A minibinder against a bacterial serine aminopeptidase S33 domain-containing protein

The surface covered by the binder centered on an exposed strand of the target, a bacterial serine aminopeptidase S33 domain-containing protein. Beside the strand lay a helix bearing both nonpolar and charged side chains, a loop tryptophan and part of a second helix. All structures and effects on binding described here were computed, and none was measured.

Target sequence: MTHHHVYYAHGKGTGPRGHKSKALLPIAEQAGFAVESIDFTATEDPDERVAMLLEHRPQATGRLVLVGSSMGGYVMANAADELGADGLFLLAPAIGIPGYPAYPAPTTRHQEIVHGWRDALIPPPSVVTYAERQRARLHLLDAEHDLNDHLPTLQRLFADFLQRVAG

Starting sequence of the 74-residue binder: PYLKYRANLADPDAEPDPDRRRTVFLDPATGELYEDANGNGRPDAEPIPDPSRRAFDVQVTRHPDGTITVDFNA

This is the structural model for those sequences.
């Protein structure tokens, strides 16, 4: 039996049960995906979190979807090829900035990024450059780094993304 | 306020060619695209004319809620 999975990686100053995971994981369940929000709070080092993710060994018999916010976006993008991800959905990903030394180039078929054009922590030009390199679909919102004021928009974009991955 | 990326701005009847990509400026508030035809590093005063936008190897959509989608797979 095919069993699709969504795994969620939270950001640095939060945990596995924050506002975004609470908003997005029910959308995945409604779309027929099993869900897990992974707890990375044992470390704030992004490359240690990549190692934790690989040790966790996320997998699916159907489509494997990796979702990450900020530092969690960096973590998921760096692990995507080793895990064989079919979908990569990144929220304000911490890529191409100081403190995050890897510049991941996953070959995942379905890649989408959501970013606020007023984000002062992760500069929008860095994310546009990354999205262009990856040929990822990029969604730009009238938002700062914290996308929690746009949860209905995130839910809509994520539901549409999952339909594309499952289809 | 402008975001820069590389796009093919060739004739809408032509195939996209990566070697012909030019810098394009996106105004995220409006979804308008601008080029830098005079090479001064700034967006031109006028946006790229409407009929030619959809011939690019990048598609930009402005949604009713103000979200801008940039599709680099177009």
């Amino acid at each position: 039996m095919t069993h699709h999975h969504v795994y969620y990686a939270h950001g640095k100053g939060t945990g596995p049960r924050g506002h975004k995971s609470k908003a997005l994981l029910p959308i995945a369940e409604q779309a027929g995906f099993a869900v897990e929000s992974i707890d990375f709070t044992a470390t704030e080092d992004p490359d240690e979190r990549v190692a934790m993710l690989l040790e966790h060994r996320p997998q699916a018999t159907g489509r494997l979807v990796l979702v990450g916010s900020s530092m969690g976006g960096y973590v998921m993008a760096n692990a995507a090829d080793e895990l064989g991800a079919d979908g990569l959905f990144l929220l304000a990903p911490a890529i191409g900035i100081p403190g995050y030394p890897a510049y991941p180039a996953p070959t995942t078929r379905h890649q989408e990024i959501v970013h606020g054009w007023r984000d002062a922590l992760i500069p929008p030009p860095s994310v546009v450059t990354y999205a262009e390199r990856q040929r990822a679909r990029l969604h730009l919102l009238d938002a700062e780094h914290d996308l929690n004021d746009h949860l209905p928009t995130l839910q809509r974009l994520f539901a549409d993304f999952l339909q594309r991955v499952a289809g | 306020p402008y975001l820069k990326y590389r796009a093919n701005l060739a004739d809408p009847d032509a195939e996209p060619d990566p070697d012909r990509r030019r810098t394009v400026f996106l105004d995220p508030a409006t979804g308008e695209l601008y080029e830098d035809a005079n090479g001064n590093g700034r967006p031109d005063a006028e946006p790229i004319p409407d009929p030619s936008r959809r011939a690019f190897d990048v598609q930009v959509t402005r949604h009713p809620d103000g979200t801008i989608t940039v599709d680099f797979n177009a």

In the starting model, the binder's last strand paired with the target's strand through backbone hydrogen bonds, from Ile68 to target Leu140 and from Val70 to target Leu138. Binder Leu3 rested against target Pro124, Pro125, Val128 and Leu140, while binder Phe72 lay against target Ala131, Glu132 and Arg135. Binder Asp65 and Asp71 formed salt bridges with target Arg156 and Arg137, respectively. Each mutant was made from the running best, initially this design, and compared with it.

The first mutant had proline in place of Lys4 and asparagine in place of Leu26, and it came out behind in the prediction. Binder position 4 only grazed target Val128 with either residue, and Asn26 gave up the leucine's faint contact with target Leu140. Neighboring Leu3 also lost its hold on target Pro124, Pro125 and Val128. Proline lacks a backbone NH and fits poorly in most strands, so it may have displaced Leu3.

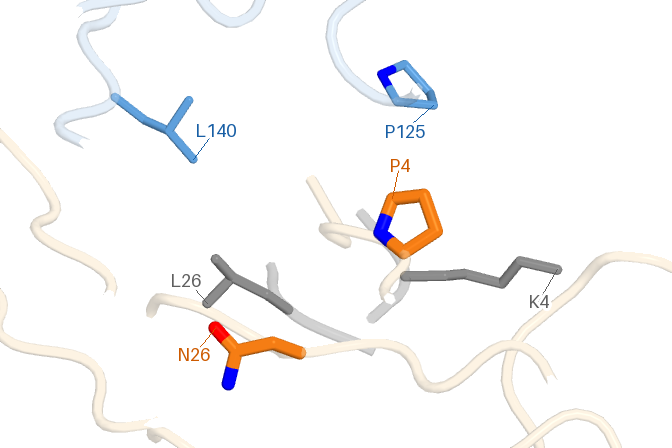
Proline in place of Lys4 and asparagine in place of Leu26 near target Pro125 and Leu140, with old side chains gray, new ones orange and target residues blue. The close-ups each come from a single predicted structure, whose polar contacts are dashed; the description keeps to bonds found in a majority of the models.

With serine in place of Asp65 and glycine in place of Val70, predicted affinity decreased sharply. The model could no longer place the binder with confidence. Asp65 had paired with target Arg156 and hydrogen-bonded to target Thr153, and serine cannot supply its charge. Glycine could in principle keep Val70's backbone bonding to target Leu138, but its flexibility tends to destabilize strands. Either change could have been responsible.

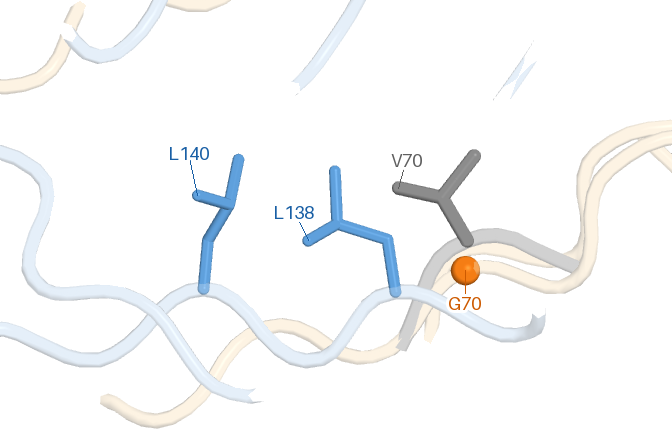
Glycine in place of Val70, with target Leu138 and Leu140.

Arginine in place of Thr67 and lysine in place of Ile68 were together computed to be very unfavorable. No reliable binding arrangement emerged. Thr67 had rested on target Leu141, and Ile68 had paired with target Leu140. Long, positive side chains probably suited these nonpolar surroundings less well than the branched, strand-forming originals.

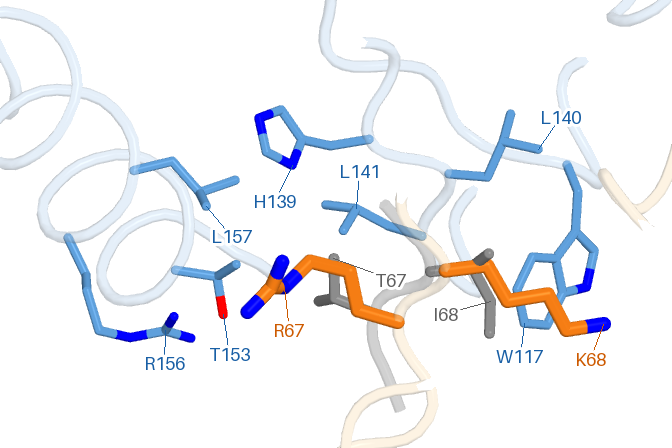
Arginine in place of Thr67 and lysine in place of Ile68, with target Trp117, His139, Leu140, Leu141, Thr153, Arg156 and Leu157.

The next mutant carried glutamate in place of Leu3 and tyrosine in place of Asp65, and it was far less likely to bind, by the model. Its position on the target was uncertain. Glutamate put a charge where leucine had covered the target's nonpolar patch around Val128, and tyrosine removed the charge that had matched target Arg156. Both were plausible costs.

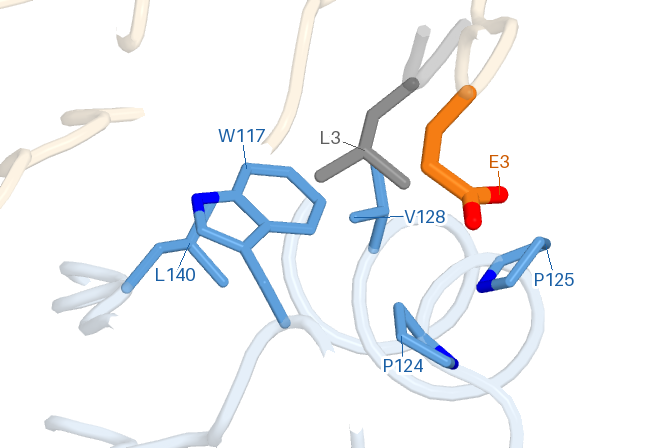
Glutamate in place of Leu3, with target Trp117, Pro124, Pro125, Val128 and Leu140.

Tyrosine in place of Arg6 and lysine in place of Asn73 left predicted affinity about the same. Arg6 had lain against target Glu132 and made a hydrogen bond to it through the backbone, whereas Tyr6 only brushed it. Binder position 73 stayed in marginal contact with target Arg135. The Arg6 contacts thus seemed dispensable here, and the starting design remained the running best.

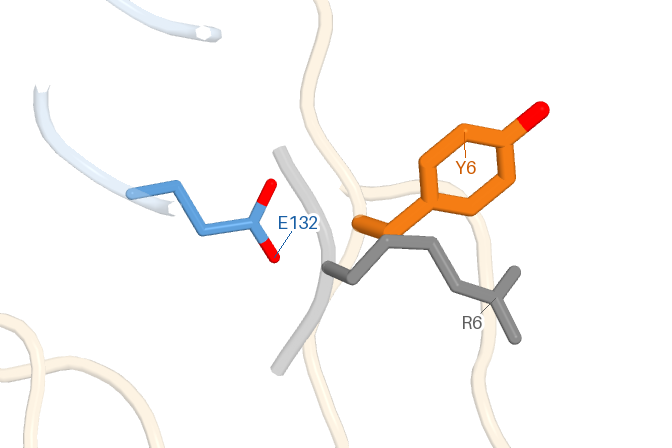
Tyrosine in place of Arg6, with target Glu132.

With phenylalanine in place of Tyr5 and leucine in place of Pro28, the modelled interaction got much stronger. Tyr5 had only skimmed target Val128 and Glu132, but Phe5 settled against Val128, perhaps because a ring without a hydroxyl suited that nonpolar side chain. Leu28 lay against target Trp117, as the proline had. Elsewhere, binder Asp57 gained a salt bridge and a backbone hydrogen bond with target Arg135. Both substitutions entered the running best, though their contributions could not be separated.

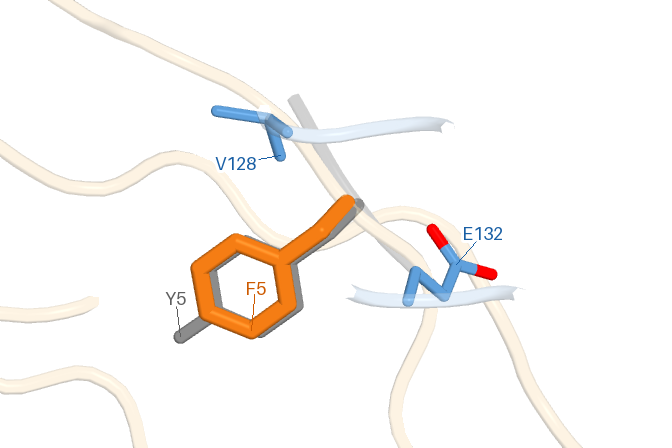
Phenylalanine in place of Tyr5, with target Val128 and Glu132.

A mutant with glutamine in place of Leu28 and threonine in place of Val70 came out far behind in the prediction. Gln28 kept the contact with target Trp117 and added hydrogen bonding, and Thr70 still paired with target Leu138. However, binder Asp57 and Phe72 lost their polar links to target Arg135. Threonine resembles valine in shape, but its hydroxyl may have been costly beside the target's leucines. New hydrogen bonds were no guarantee of a better prediction.

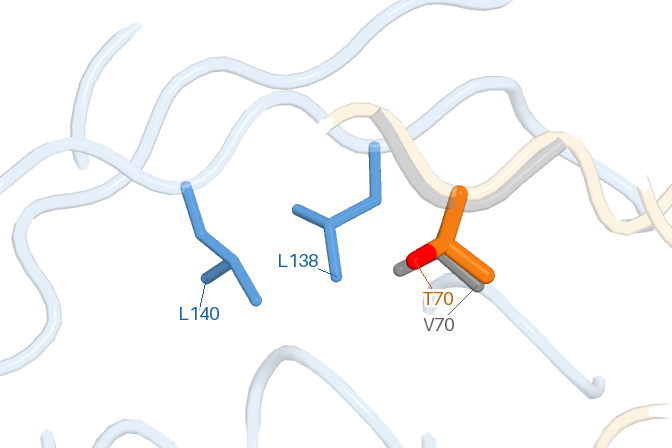
Threonine in place of Val70, with target Leu138 and Leu140.

Proline in place of Thr23, together with proline in place of Leu28, increased predicted affinity. Binder position 23 had no lasting target contact before or after. The restored Pro28 lay against target Trp117, now joined by binder Ala29, while Asp57 lost its salt bridge to target Arg135. The prolines may have shaped this stretch to meet the tryptophan more fully. This mutant became the running best, which showed that Leu28 was not needed to keep the earlier gain.

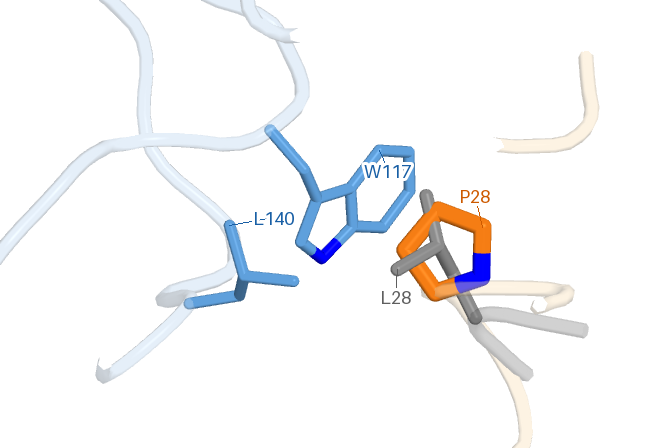
Proline in place of Leu28, with target Trp117 and Leu140.

The following mutant had valine in place of Phe5, threonine in place of Asp65 and methionine in place of Gly66, and the modelled interaction got much weaker. The model found no dependable placement. Valine shortened the side chain that had reached target Val128, threonine removed the charge facing target Arg156, and methionine added bulk where glycine had just grazed target Leu140. Any of these could have mattered.

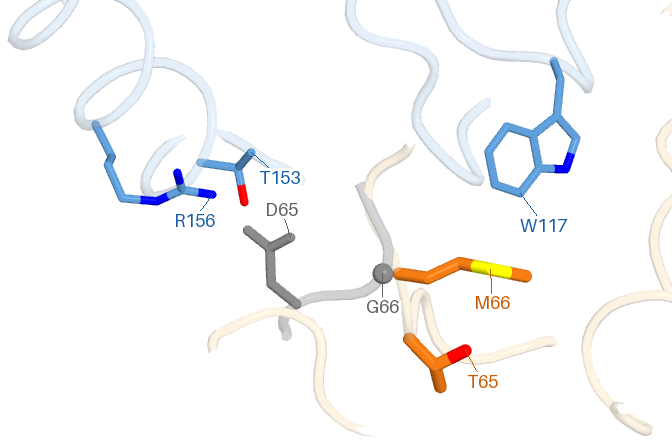
Methionine in place of Gly66 and threonine in place of Asp65, with target Trp117, Thr153 and Arg156.

Glycine in place of Ala14 and leucine in place of Pro49 were computed to be roughly neutral. Both sat in binder loops without persistent target contacts. Binder Asp57 regained its salt bridge with target Arg135 to no evident benefit, which suggested that this bridge counted for little. Neither substitution was retained at this point.

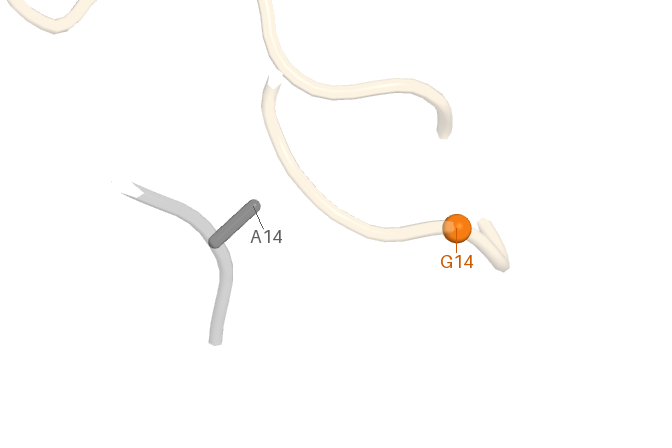
Glycine in place of Ala14, with the old binder laid onto the new pose and no target residue close enough to draw.

With alanine in place of Ser52 and proline in place of Ala55, the design came out about level in the prediction. These loop positions also made no regular contact with the target, before or after. Binder Phe5 stopped resting against target Val128 without apparent cost, and the running best was unchanged.

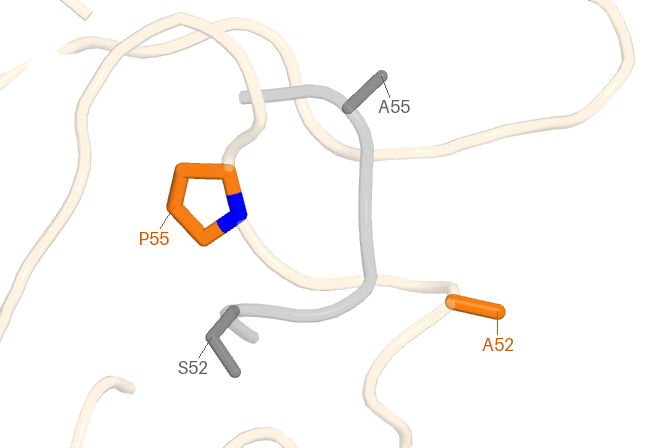
Alanine in place of Ser52 and proline in place of Ala55, with the old binder laid onto the new pose and no target residue close enough to draw.

Combining leucine in place of Pro49, alanine in place of Ser52 and proline in place of Ala55 made the binder more likely to bind, by the model. None of these residues engaged the target, and Phe5 again lost its contact with target Val128, so the contacts did not explain the gain. The substitutions, each previously part of a neutral mutant, may have acted jointly on the loop's shape. All three joined the running best.

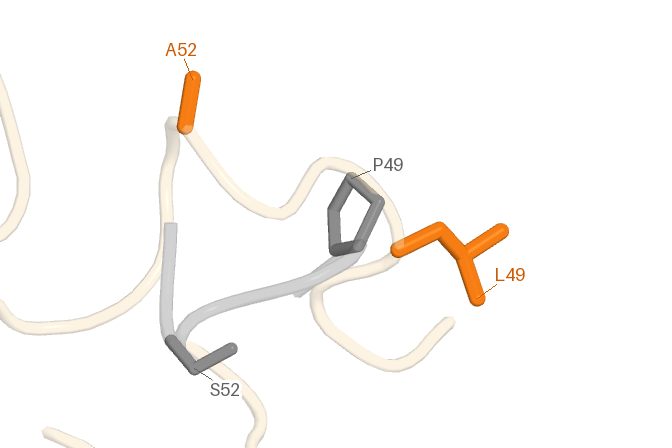
Leucine in place of Pro49 and alanine in place of Ser52, with no target residue close enough to draw.

Predicted affinity decreased greatly with tyrosine in place of Leu3, phenylalanine in place of Thr67 and tyrosine in place of Phe72. Tyr3 hydrogen-bonded to the backbone of target Trp117 but lost Leu140, and Phe67 reached beyond target Leu141 to Thr153 and Leu157. Tyr72 stayed against target Ala131, Glu132 and Arg135 but lost the phenylalanine's contact with Ala136 and its backbone hydrogen bonds to Arg135 and Ala136. Binder Ala29 also left target Trp117. The larger side chains may have pushed the binder out of its close fit.

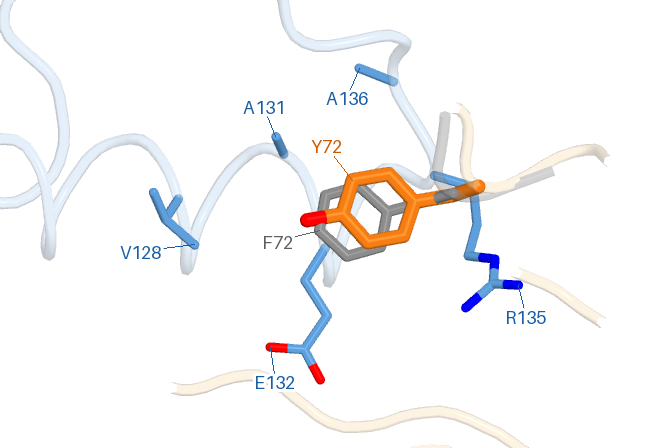
Tyrosine in place of Phe72, with target Val128, Ala131, Glu132, Arg135 and Ala136.

Isoleucine in place of Arg6 and lysine in place of Arg21 were computed to be unfavorable as a pair. Ile6 kept the backbone hydrogen bond to target Glu132. Arg21 had sat near the like charge of target Arg135, whereas Lys21 made no consistent contact. Removing that repulsion might have been expected to help, so the contacts offered no clear explanation.

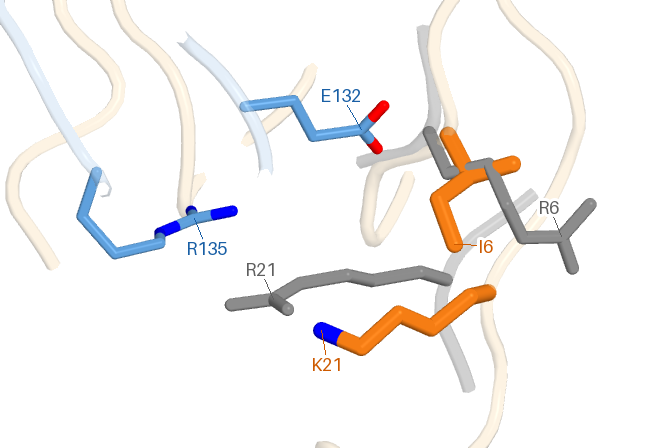
Isoleucine in place of Arg6 and lysine in place of Arg21, with target Glu132 and Arg135.

With lysine in place of Arg21 and tyrosine in place of Phe72, the modelled interaction got far weaker. Lys21 moved away from target Arg135 and lightly touched Glu132, and binder Ile68 gained contact with target Leu140. Tyr72 again lost the backbone bonds to target Arg135 and Ala136, and Ala29 again left target Trp117. The recurring pattern suggested that the added hydroxyl fitted poorly, although Tyr72 was never tested alone.

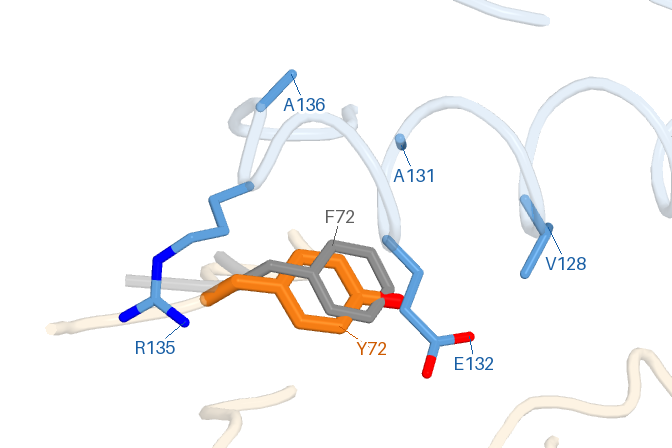
Tyrosine in place of Phe72, with target Val128, Ala131, Glu132, Arg135 and Ala136.

The best design overall differed from the start by Phe5, Pro23, Leu49, Ala52 and Pro55. It came out far ahead of the start in the prediction, with a confidently modelled interface.

Final sequence: PYLKFRANLADPDAEPDPDRRRPVFLDPATGELYEDANGNGRPDAEPILDPARRPFDVQVTRHPDGTITVDFNA

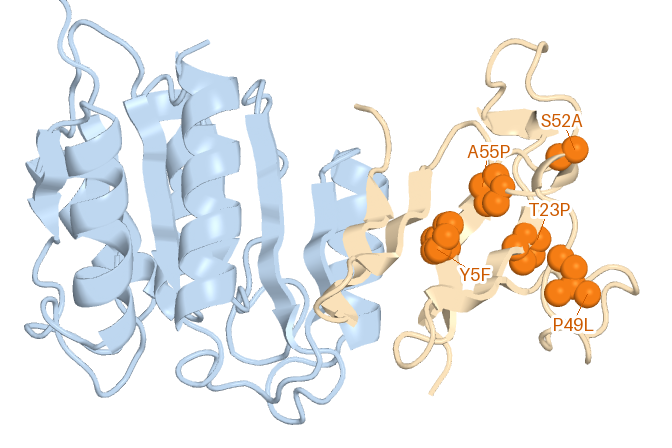
The final complex, with the target pale blue, the binder pale orange and side chains that differ from the start as orange spheres.

Against this target, the predictions favored an intact pairing strand, with branched, nonpolar Ile68 and Val70 opposite target Leu140 and Leu138, and threonines at 67 and 69 against target Leu141 and His139. They favored leucine at binder position 3 for the patch around target Val128, phenylalanine at 72 beside target Ala131 and Ala136, and nonpolar Pro28 and Ala29 at target Trp117. Aspartate at 65 matched target Arg156, and every mutant lacking it lost a reliable placement, though always alongside other substitutions. Asp71 matched target Arg137 but was never varied. With the same caution about combined substitutions, the predictions argued against glycine or added polarity in the pairing strand, proline at 4, a charge at 3 and tyrosine at 72. The designs they preferred kept this core and changed residues around it, mostly away from the target.